# Shaping a nanobody against a UPF0250 protein

The starting design was a 121-residue nanobody with no reliably modelled position on its target, the UPF0250 protein EA417_04415 from Gammaproteobacteria. Every structure and binding verdict here came from computation, not measurement.

Target sequence: MSDSKMPRIEFPCRYPVKVMGENVDDFPALVLEVGQRHADGLDRDAMSVRASRNGRWVAVTLMIEARSESQLKALHADLQATGRVTLVL

Starting nanobody: QVQLQESGGGLVQPGGSLRLSCAASGRLFSTWAMSWFRQAPGKEREFVATATRILGETFYADSVQGRFTVSRDNAKNTVYLQMNSLKPEDTAVYYCAIAIDEDGDEFAVYWGQGTQVTVSS

A model of the two together, with the target as the first chain:
């Protein structure tokens, strides 16, 4: 059985944070706002959005400049704290 | 399509341990994340832990950090939640969820049916 693994990430790096949730109440804007609290220079050009075929779910990818593991953990925690996020990759 | 089956819940005393399993049936395990959520009676569902496929990262809610460990067995398409030092406040139905994200235009989120964890003396 595998234990959890820590990635070998050298900081700083460009890191794709993918966030999935229900397509309600402008979910991409919520994700971008949370991301901006954790990463400098993040705007719509660094965000891509995909909707599921029936439009119920949205996947948002934020390309951030990741500067530390603690930054990524804090971002993940804030995304989950919204109560709107089903999964973060 | 994907179906998820949680197992491993039960009744345990405070301070005890349980290991939950979430087995996915399907072919889409190589690029996904799996997450654990829980819902106590009368409360909103809350995030517990996630295991991402990409970069092997794990993330935990503050309330379980240091007590719970998530891991995955890609050969079995299964994710596990090892729960140690259990407290009565951990009593809830535990759900797993998987997001399937292909390089095409398709993705979906699937949920399991849940498994009950009860921590009481």
């Amino acid at each position: 059985m595998s234990d959890s693994k820590m990635p070998r990430i050298e900081f700083p790096c460009r890191y794709p944070v993918k966030v999935m949730g229900e397509n309600v109440d402008d979910f991409p804007a919520l994700v971008l706002e949370v991301g901006q609290r954790h990463a400098d220079g993040l705007d719509r050009d660094a965000m891509s959005v995909r909707a599921s075929r029936n439009g119920r779910w949205v996947a948002v990818t934020l390309m951030i400049e990741a500067r530390s593991e603690s930054q990524l953990k804090a971002l993940h925690a804030d995304l989950q704290a919204t109560g709107r996020v089903t999964l973060v990759l | 399509q994907v179906q998820l089956q949680e197992s491993g819940g039960g009744l345990v005393q405070p301070g005890g341990s349980l290991r939950l399993s979430c087995a996915a049936s399907g072919r889409l395990f190589s690029t996904w994340a799996m997450s654990w959520f829980r819902q106590a009676p009368g409360k909103e569902r809350e995030f517990v832990a996630t295991a991402t496929r990409i970069l092997g990262e794990t993330f935990y809610a503050d309330s379980v950090q240091g007590r719970f460990t998530v891991s995955r067995d890609n050969a079995k398409n299964t994710v596990y939640l090892q729960m140690n030092s259990l407290k009565p406040e951990d009593t809830a139905v535990y759900y797993c969820a998987i997001a399937i994200d292909e390089d095409g235009d398709e993705f979906a989120v699937y949920w399991g049916q849940g498994t009950q964890v009860t921590v009481s003396s």

Residues are numbered sequentially along each chain, without an antibody numbering scheme. Each step altered the working design, the best so far, and was compared with it. Replacements are always in the binder, mostly within its binding loops, CDR1 to CDR3.

## Step 1: Positions 50, 101, 105 and 109

According to the prediction, Thr50 to Ala in CDR2, with Asp101 to Gly, Asp105 to Lys and Val109 to Phe in CDR3, made the binder worse at holding the target. CDR3 became less acidic, but neither version docked convincingly, so no contact explained the drop.

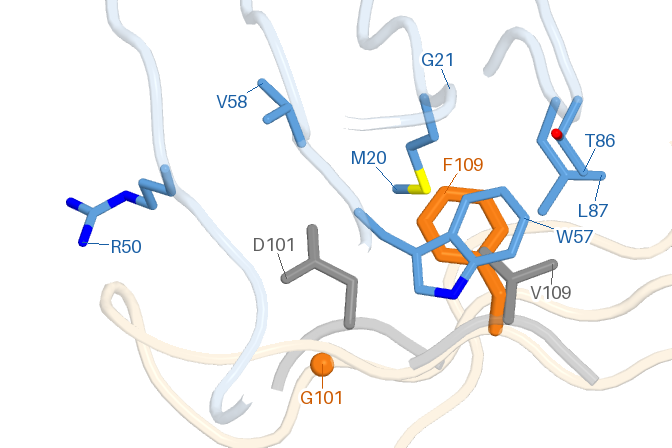
Val109 to Phe and Asp101 to Gly with target Met20, Arg50 and Leu87; old side chains are gray, new ones orange and target residues blue. Throughout, dashed lines are the polar contacts of just the one model drawn; a bond that most other predictions lack is treated as absent in the text.

## Step 2: Positions 99 and 101

With Ala99 to Phe and Asp101 to Gln in CDR3, the modelled binder appeared to underperform the working design. Adding a ring and removing a charge left its placement unresolved.

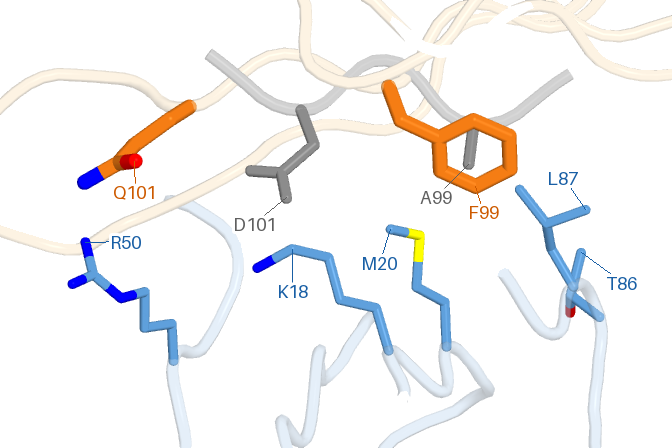
Ala99 to Phe and Asp101 to Gln with target Lys18, Met20 and Arg50.

## Step 3: Positions 52 and 56

Thr52 to Ile and Gly56 to Asp, both in CDR2, were flagged as probably neutral for predicted affinity. Ile52 lay against the target's His76, and Asp56 grazed its N-terminal segment. These contacts brought no clear benefit, and the starting design stayed.

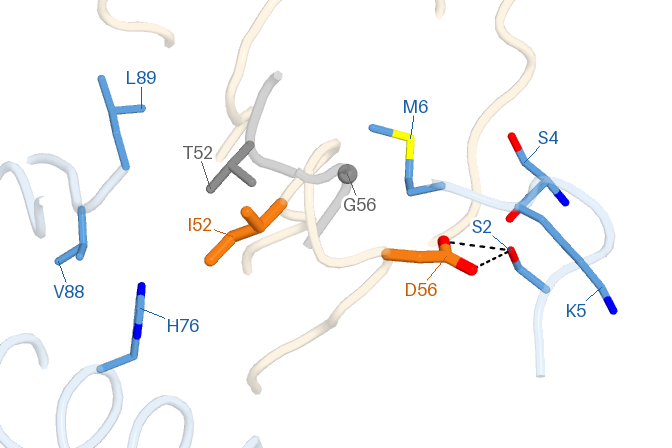
Thr52 to Ile and Gly56 to Asp with target Ser2, Lys5, Met6 and His76.

## Step 4: Positions 35, 55, 59 and 101

Ser35 to Thr, Leu55 to Asp, Phe59 to Trp and Asp101 to Val were predicted to weaken the binder's hold. The replacements spanned all three loops, and without a trustworthy pose the cause remained unclear.

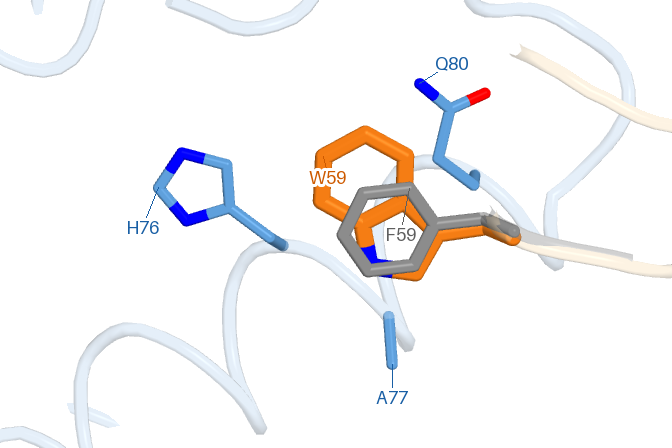
Phe59 to Trp with target His76, Ala77 and Gln80, the old binder overlaid on the new pose.

## Step 5: Positions 57, 59, 99 and 106

With Glu57 to Gln and Phe59 to Met in CDR2, plus Ala99 to Tyr and Glu106 to Trp in CDR3, the binder fell behind in the prediction. Fewer acids and a more aromatic CDR3 still gave no dependable interface.

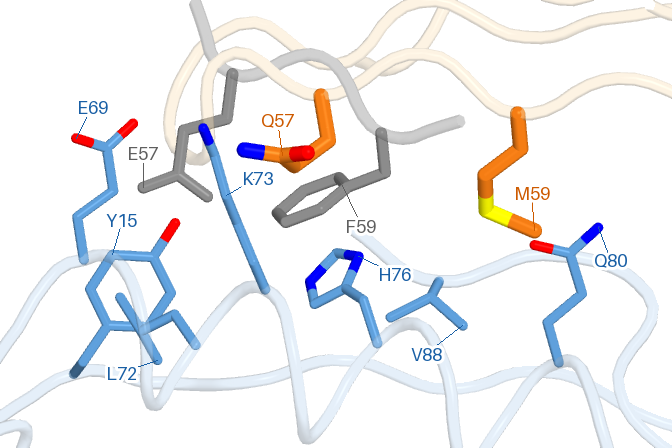
Glu57 to Gln and Phe59 to Met with target Tyr15, Glu69 and His76.

## Step 6: Positions 55 and 107

Leu55 to Gly in CDR2 and Phe107 to Leu in CDR3 were flagged for a predicted affinity gain, and both were kept. The binder now had a well-defined pose. Leu107 nestled against the target's Met20, Arg50 to Ser52 and Trp57 to Ala59, while Gly55 made no consistent contact. Leucine may have fitted this largely strand-built surface better than a rigid ring, though glycine's flexibility could also have helped.

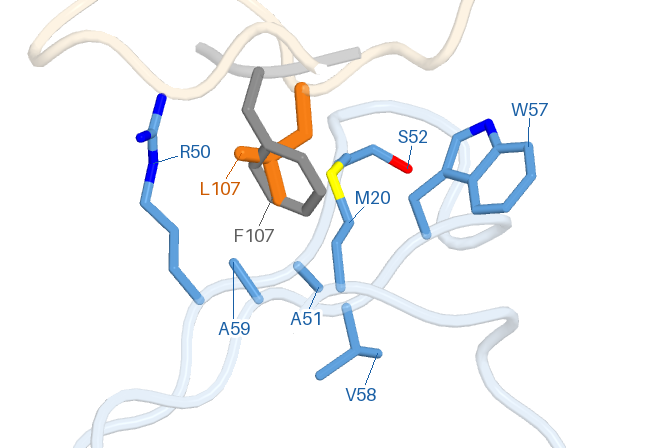
Phe107 to Leu with target Met20, Arg50, Trp57 and Ala59.

## Step 7: Positions 35, 54 and 98

According to the prediction, Ser35 to Arg, Ile54 to Lys and Ile98 to Pro made the binder much worse at holding on. The pose was lost. Ser35 had rested on the target's Leu87, which Ile98 brushed, and Ile54 on its Pro16 and Lys18. Bulky positive charges plausibly clashed with these surroundings, and proline may have distorted the base of CDR3.

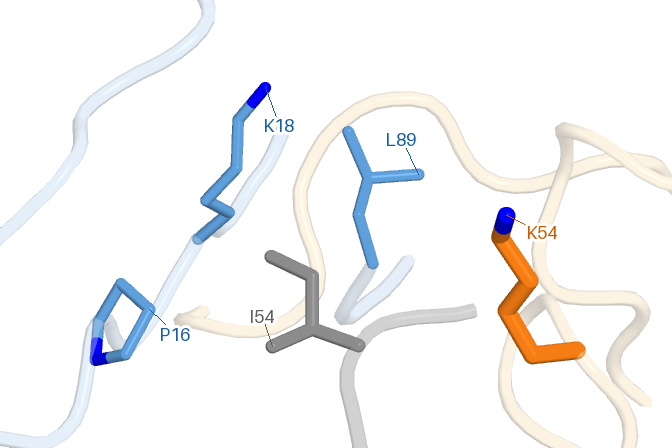
Ile54 to Lys with target Pro16, Lys18 and Leu89, the variant overlaid on the earlier pose.

## Step 8: Position 57

With Glu57 to Leu in CDR2, the modelled binder appeared to outbind the working design, and replaced it. Glu57 had touched the target's Ile9 but sat near the like charge of its Glu69. Leucine kept Ile9 and added packing against Tyr15, Glu69 and Leu72, probably trading repulsion for a hydrophobic fit. Binder Trp32 and Phe37 also gained contacts with target Leu89 and Leu87, respectively, while Ser35 left Leu87.

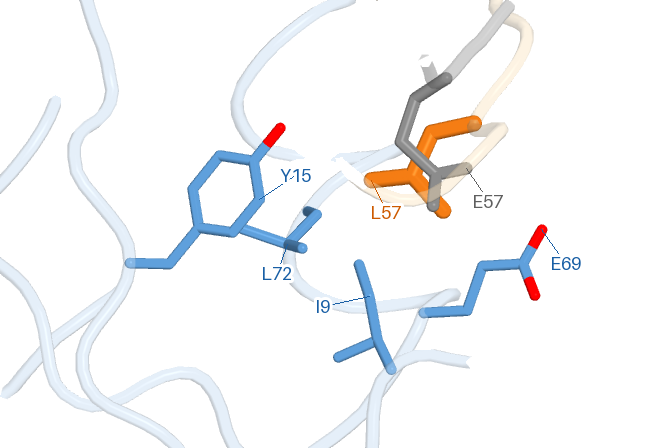
Glu57 to Leu with target Ile9, Tyr15, Glu69 and Leu72.

## Step 9: Positions 55, 58 and 107

Gly55 to Asn, Thr58 to Gln and Leu107 to Asp were flagged for a predicted affinity loss. Asn55 formed a backbone hydrogen bond with the target's Pro7, and position 58 still only skimmed its Lys73. Asp107, however, gave up leucine's whole patch, and binder Asp101 lost its salt bridge to target Arg50. Putting a charge on that packing surface was the likeliest cause.

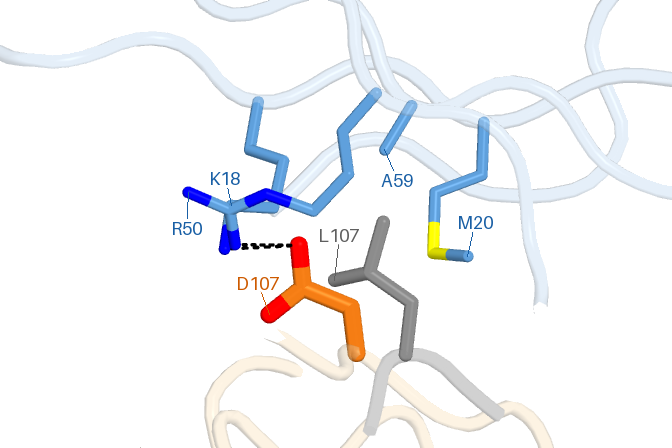
Leu107 to Asp with target Lys18, Met20 and Arg50, the old binder overlaid on the new pose.

## Step 10: Positions 33, 54, 104 and 105

Ala33 to Gly, Ile54 to Val, Gly104 to Pro and Asp105 to Gly were predicted to improve the binder's hold, and all were carried forward. Val54 settled against the target's Ile9, where Ile54 had only grazed Tyr15. Yet position 33 loosened from target Leu89, position 105 lost its backbone hydrogen bond to target Arg50, and Pro104 merely brushed that arginine. The contacts did not explain the gain; altered loop shape might have.

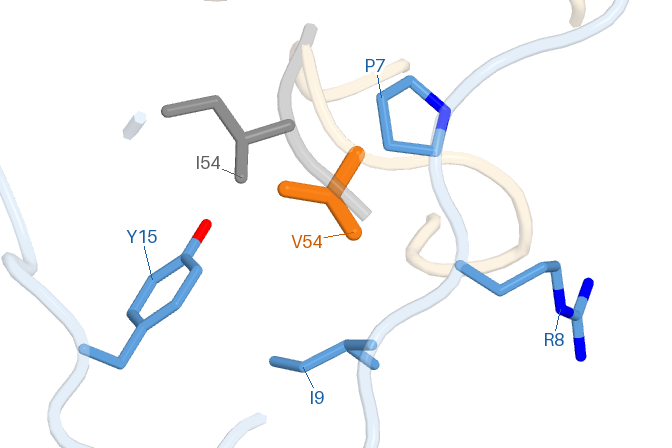
Ile54 to Val with target Pro7, Ile9 and Tyr15.

## Step 11: Position 101

With Asp101 to Leu in CDR3, the modelled binder appeared to trail the working design. Aspartate had formed salt bridges with the target's Lys18 and Arg50, whereas leucine found no lasting partner. Binder Leu107 also lost some packing. A new bridge from binder Glu106 to target Arg53 apparently could not compensate.

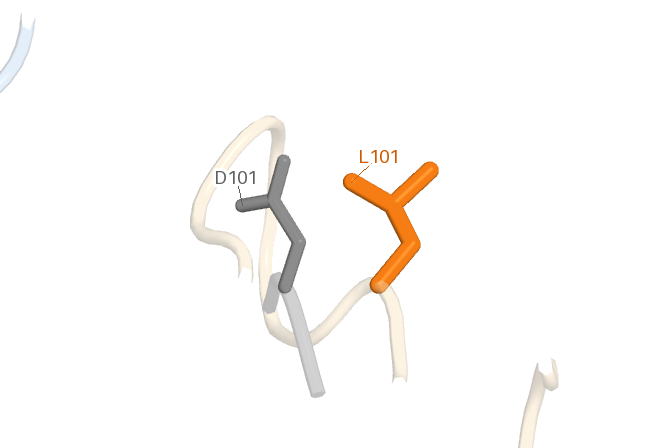
Asp101 to Leu, the old binder overlaid on the new pose, with no target residue near enough to draw.

## Step 12: Position 57

Leu57 to Trp was flagged for a predicted drop in affinity. Tryptophan retained the target's Tyr15, Glu69 and Leu72 and also reached its Met6, Ile9 and Phe11. Elsewhere, contacts were reshuffled: binder Phe37 left target Leu87, and Val54 left Ile9 while gaining a backbone hydrogen bond to Tyr15. The large ring may have displaced the binder, offsetting its extra packing.

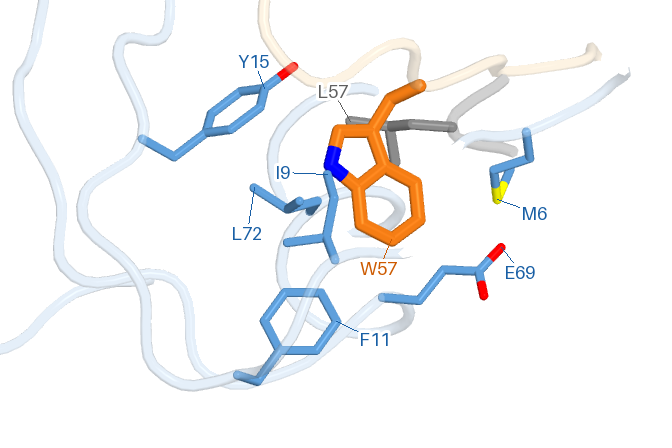
Leu57 to Trp with target Met6, Ile9, Phe11, Tyr15, Glu69 and Leu72.

## Step 13: Positions 33, 59, 101 and 107

According to the prediction, Gly33 to Ala, Phe59 to Ala, Asp101 to Ser and Leu107 to Phe greatly weakened the binder's hold. No reliable pose survived. Phe59 had lain along the target's helix at Leu72, Lys73 and His76. That ring, Asp101's bridging charge and Leu107's fit were all disturbed together, so none could be singled out.

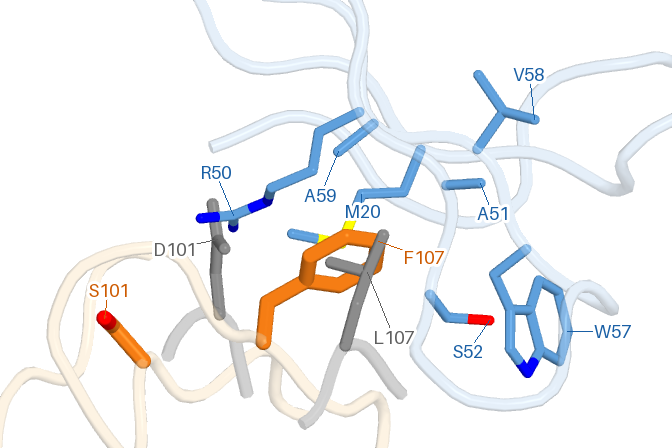
Leu107 to Phe and Asp101 to Ser with target Met20, Arg50 and Trp57.

## Step 14: Positions 50, 55 and 59

With Thr50 to His, Gly55 to Met and Phe59 to Ala in CDR2, the modelled binder fell far short of the working design. His50 hydrogen-bonded to the target's Gln80, and Met55 exchanged a backbone bond to target Pro7 for packing on Ile9 and Tyr15. But Ala59 no longer reached the helix, and binder Trp32 and Phe37 lost packing too. As in step 13, removing Phe59's ring was a suspect, though never tested alone.

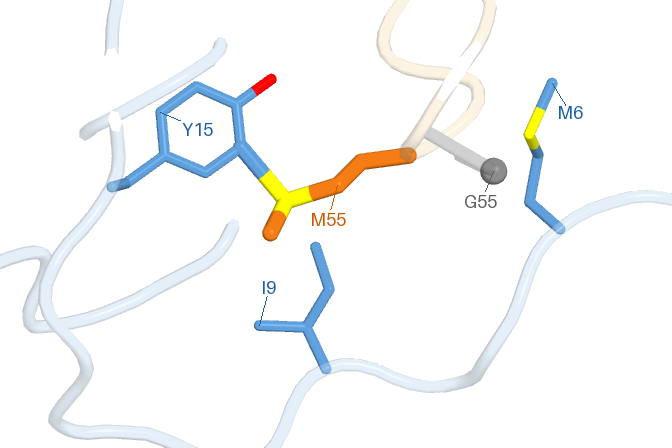
Gly55 to Met with target Met6, Ile9 and Tyr15, the old binder overlaid on the new pose.

## Step 15: Positions 34, 101 and 106

Met34 to Glu, Asp101 to Glu and Glu106 to Tyr were flagged for a predicted affinity gain and adopted. The pose shifted. Where Glu106 had just brushed the target's Arg50, Tyr106 spread across Arg50, Ala51, Ser52 and Arg53; aromatic rings often pair well with arginines. Binder Thr52 and Val54 gained hydrogen bonds to target Tyr15, and Glu34 grazed target Leu89. Glu101 lost aspartate's salt bridges, suggesting that other contacts could make up for them.

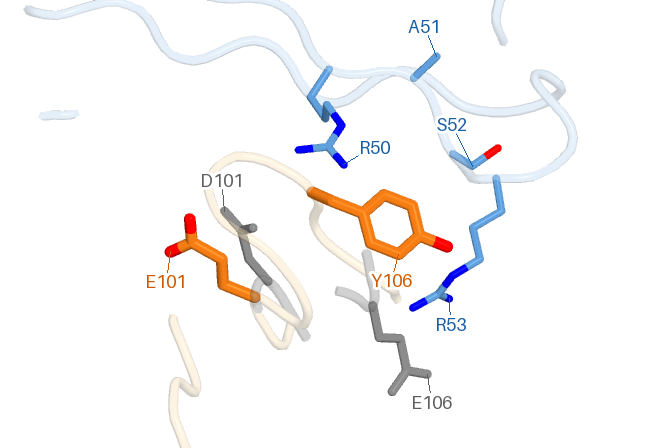
Glu106 to Tyr and Asp101 to Glu with target Arg50 to Arg53, the old binder overlaid on the new pose.

## Step 16: Positions 35, 57, 103 and 106

Ser35 to Gly, Leu57 to Asp, Asp103 to Leu and Tyr106 to Asn were predicted to make the binder much worse at holding the target. Its placement became uncertain again. Positions 35 and 103 had made only glancing contacts. More plausibly, the damage came from returning an acid beside the target's Glu69 and removing the ring from its Arg50 to Arg53 stretch.

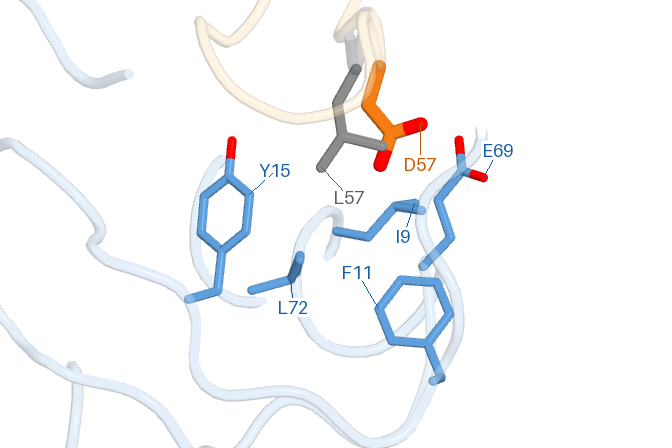
Leu57 to Asp with target Tyr15, Glu69 and Leu72, the variant overlaid on the earlier pose.

## What the predictions favor

The best design came from step 15 and included the replacements from steps 6, 8 and 10. It had a confidently modelled interface and was predicted to bind far better than the start.

Final nanobody: QVQLQESGGGLVQPGGSLRLSCAASGRLFSTWGESWFRQAPGKEREFVATATRVGGLTFYADSVQGRFTVSRDNAKNTVYLQMNSLKPEDTAVYYCAIAIEEDPGYLAVYWGQGTQVTVSS

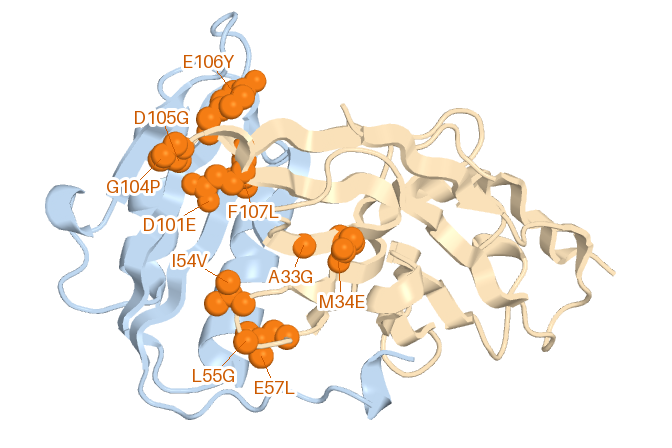
The final complex, with the target pale blue, the binder pale orange and side chains differing from the start as orange spheres.

The predictions favored hydrophobic cover for the target's strands: binder Trp32 on Pro16 and Lys18, Phe37 on Leu87, and the aliphatic Leu107 and Val109 around Met20. Along the target's helix they favored aromatic rings, with binder Phe59 on Leu72, Lys73 and His76, and Phe47 on His76 and Gln80.

Beside target Tyr15 and Glu69, the clearest preference was a medium-sized, uncharged side chain at binder position 57, with nearby Thr52 and Val54 hydrogen-bonding to Tyr15. The target's basic Arg50 to Arg53 stretch suited a ring at binder position 106, accompanied by a salt bridge from binder Glu102 to Arg53.

Single replacements argued against glutamate or tryptophan at binder position 57, and against leucine at 101 while aspartate was bridging there. Grouped replacements suggested, less firmly, avoiding aspartate or phenylalanine at 107, positive charges at 35 and 54, and the loss of the rings at 59 and 106.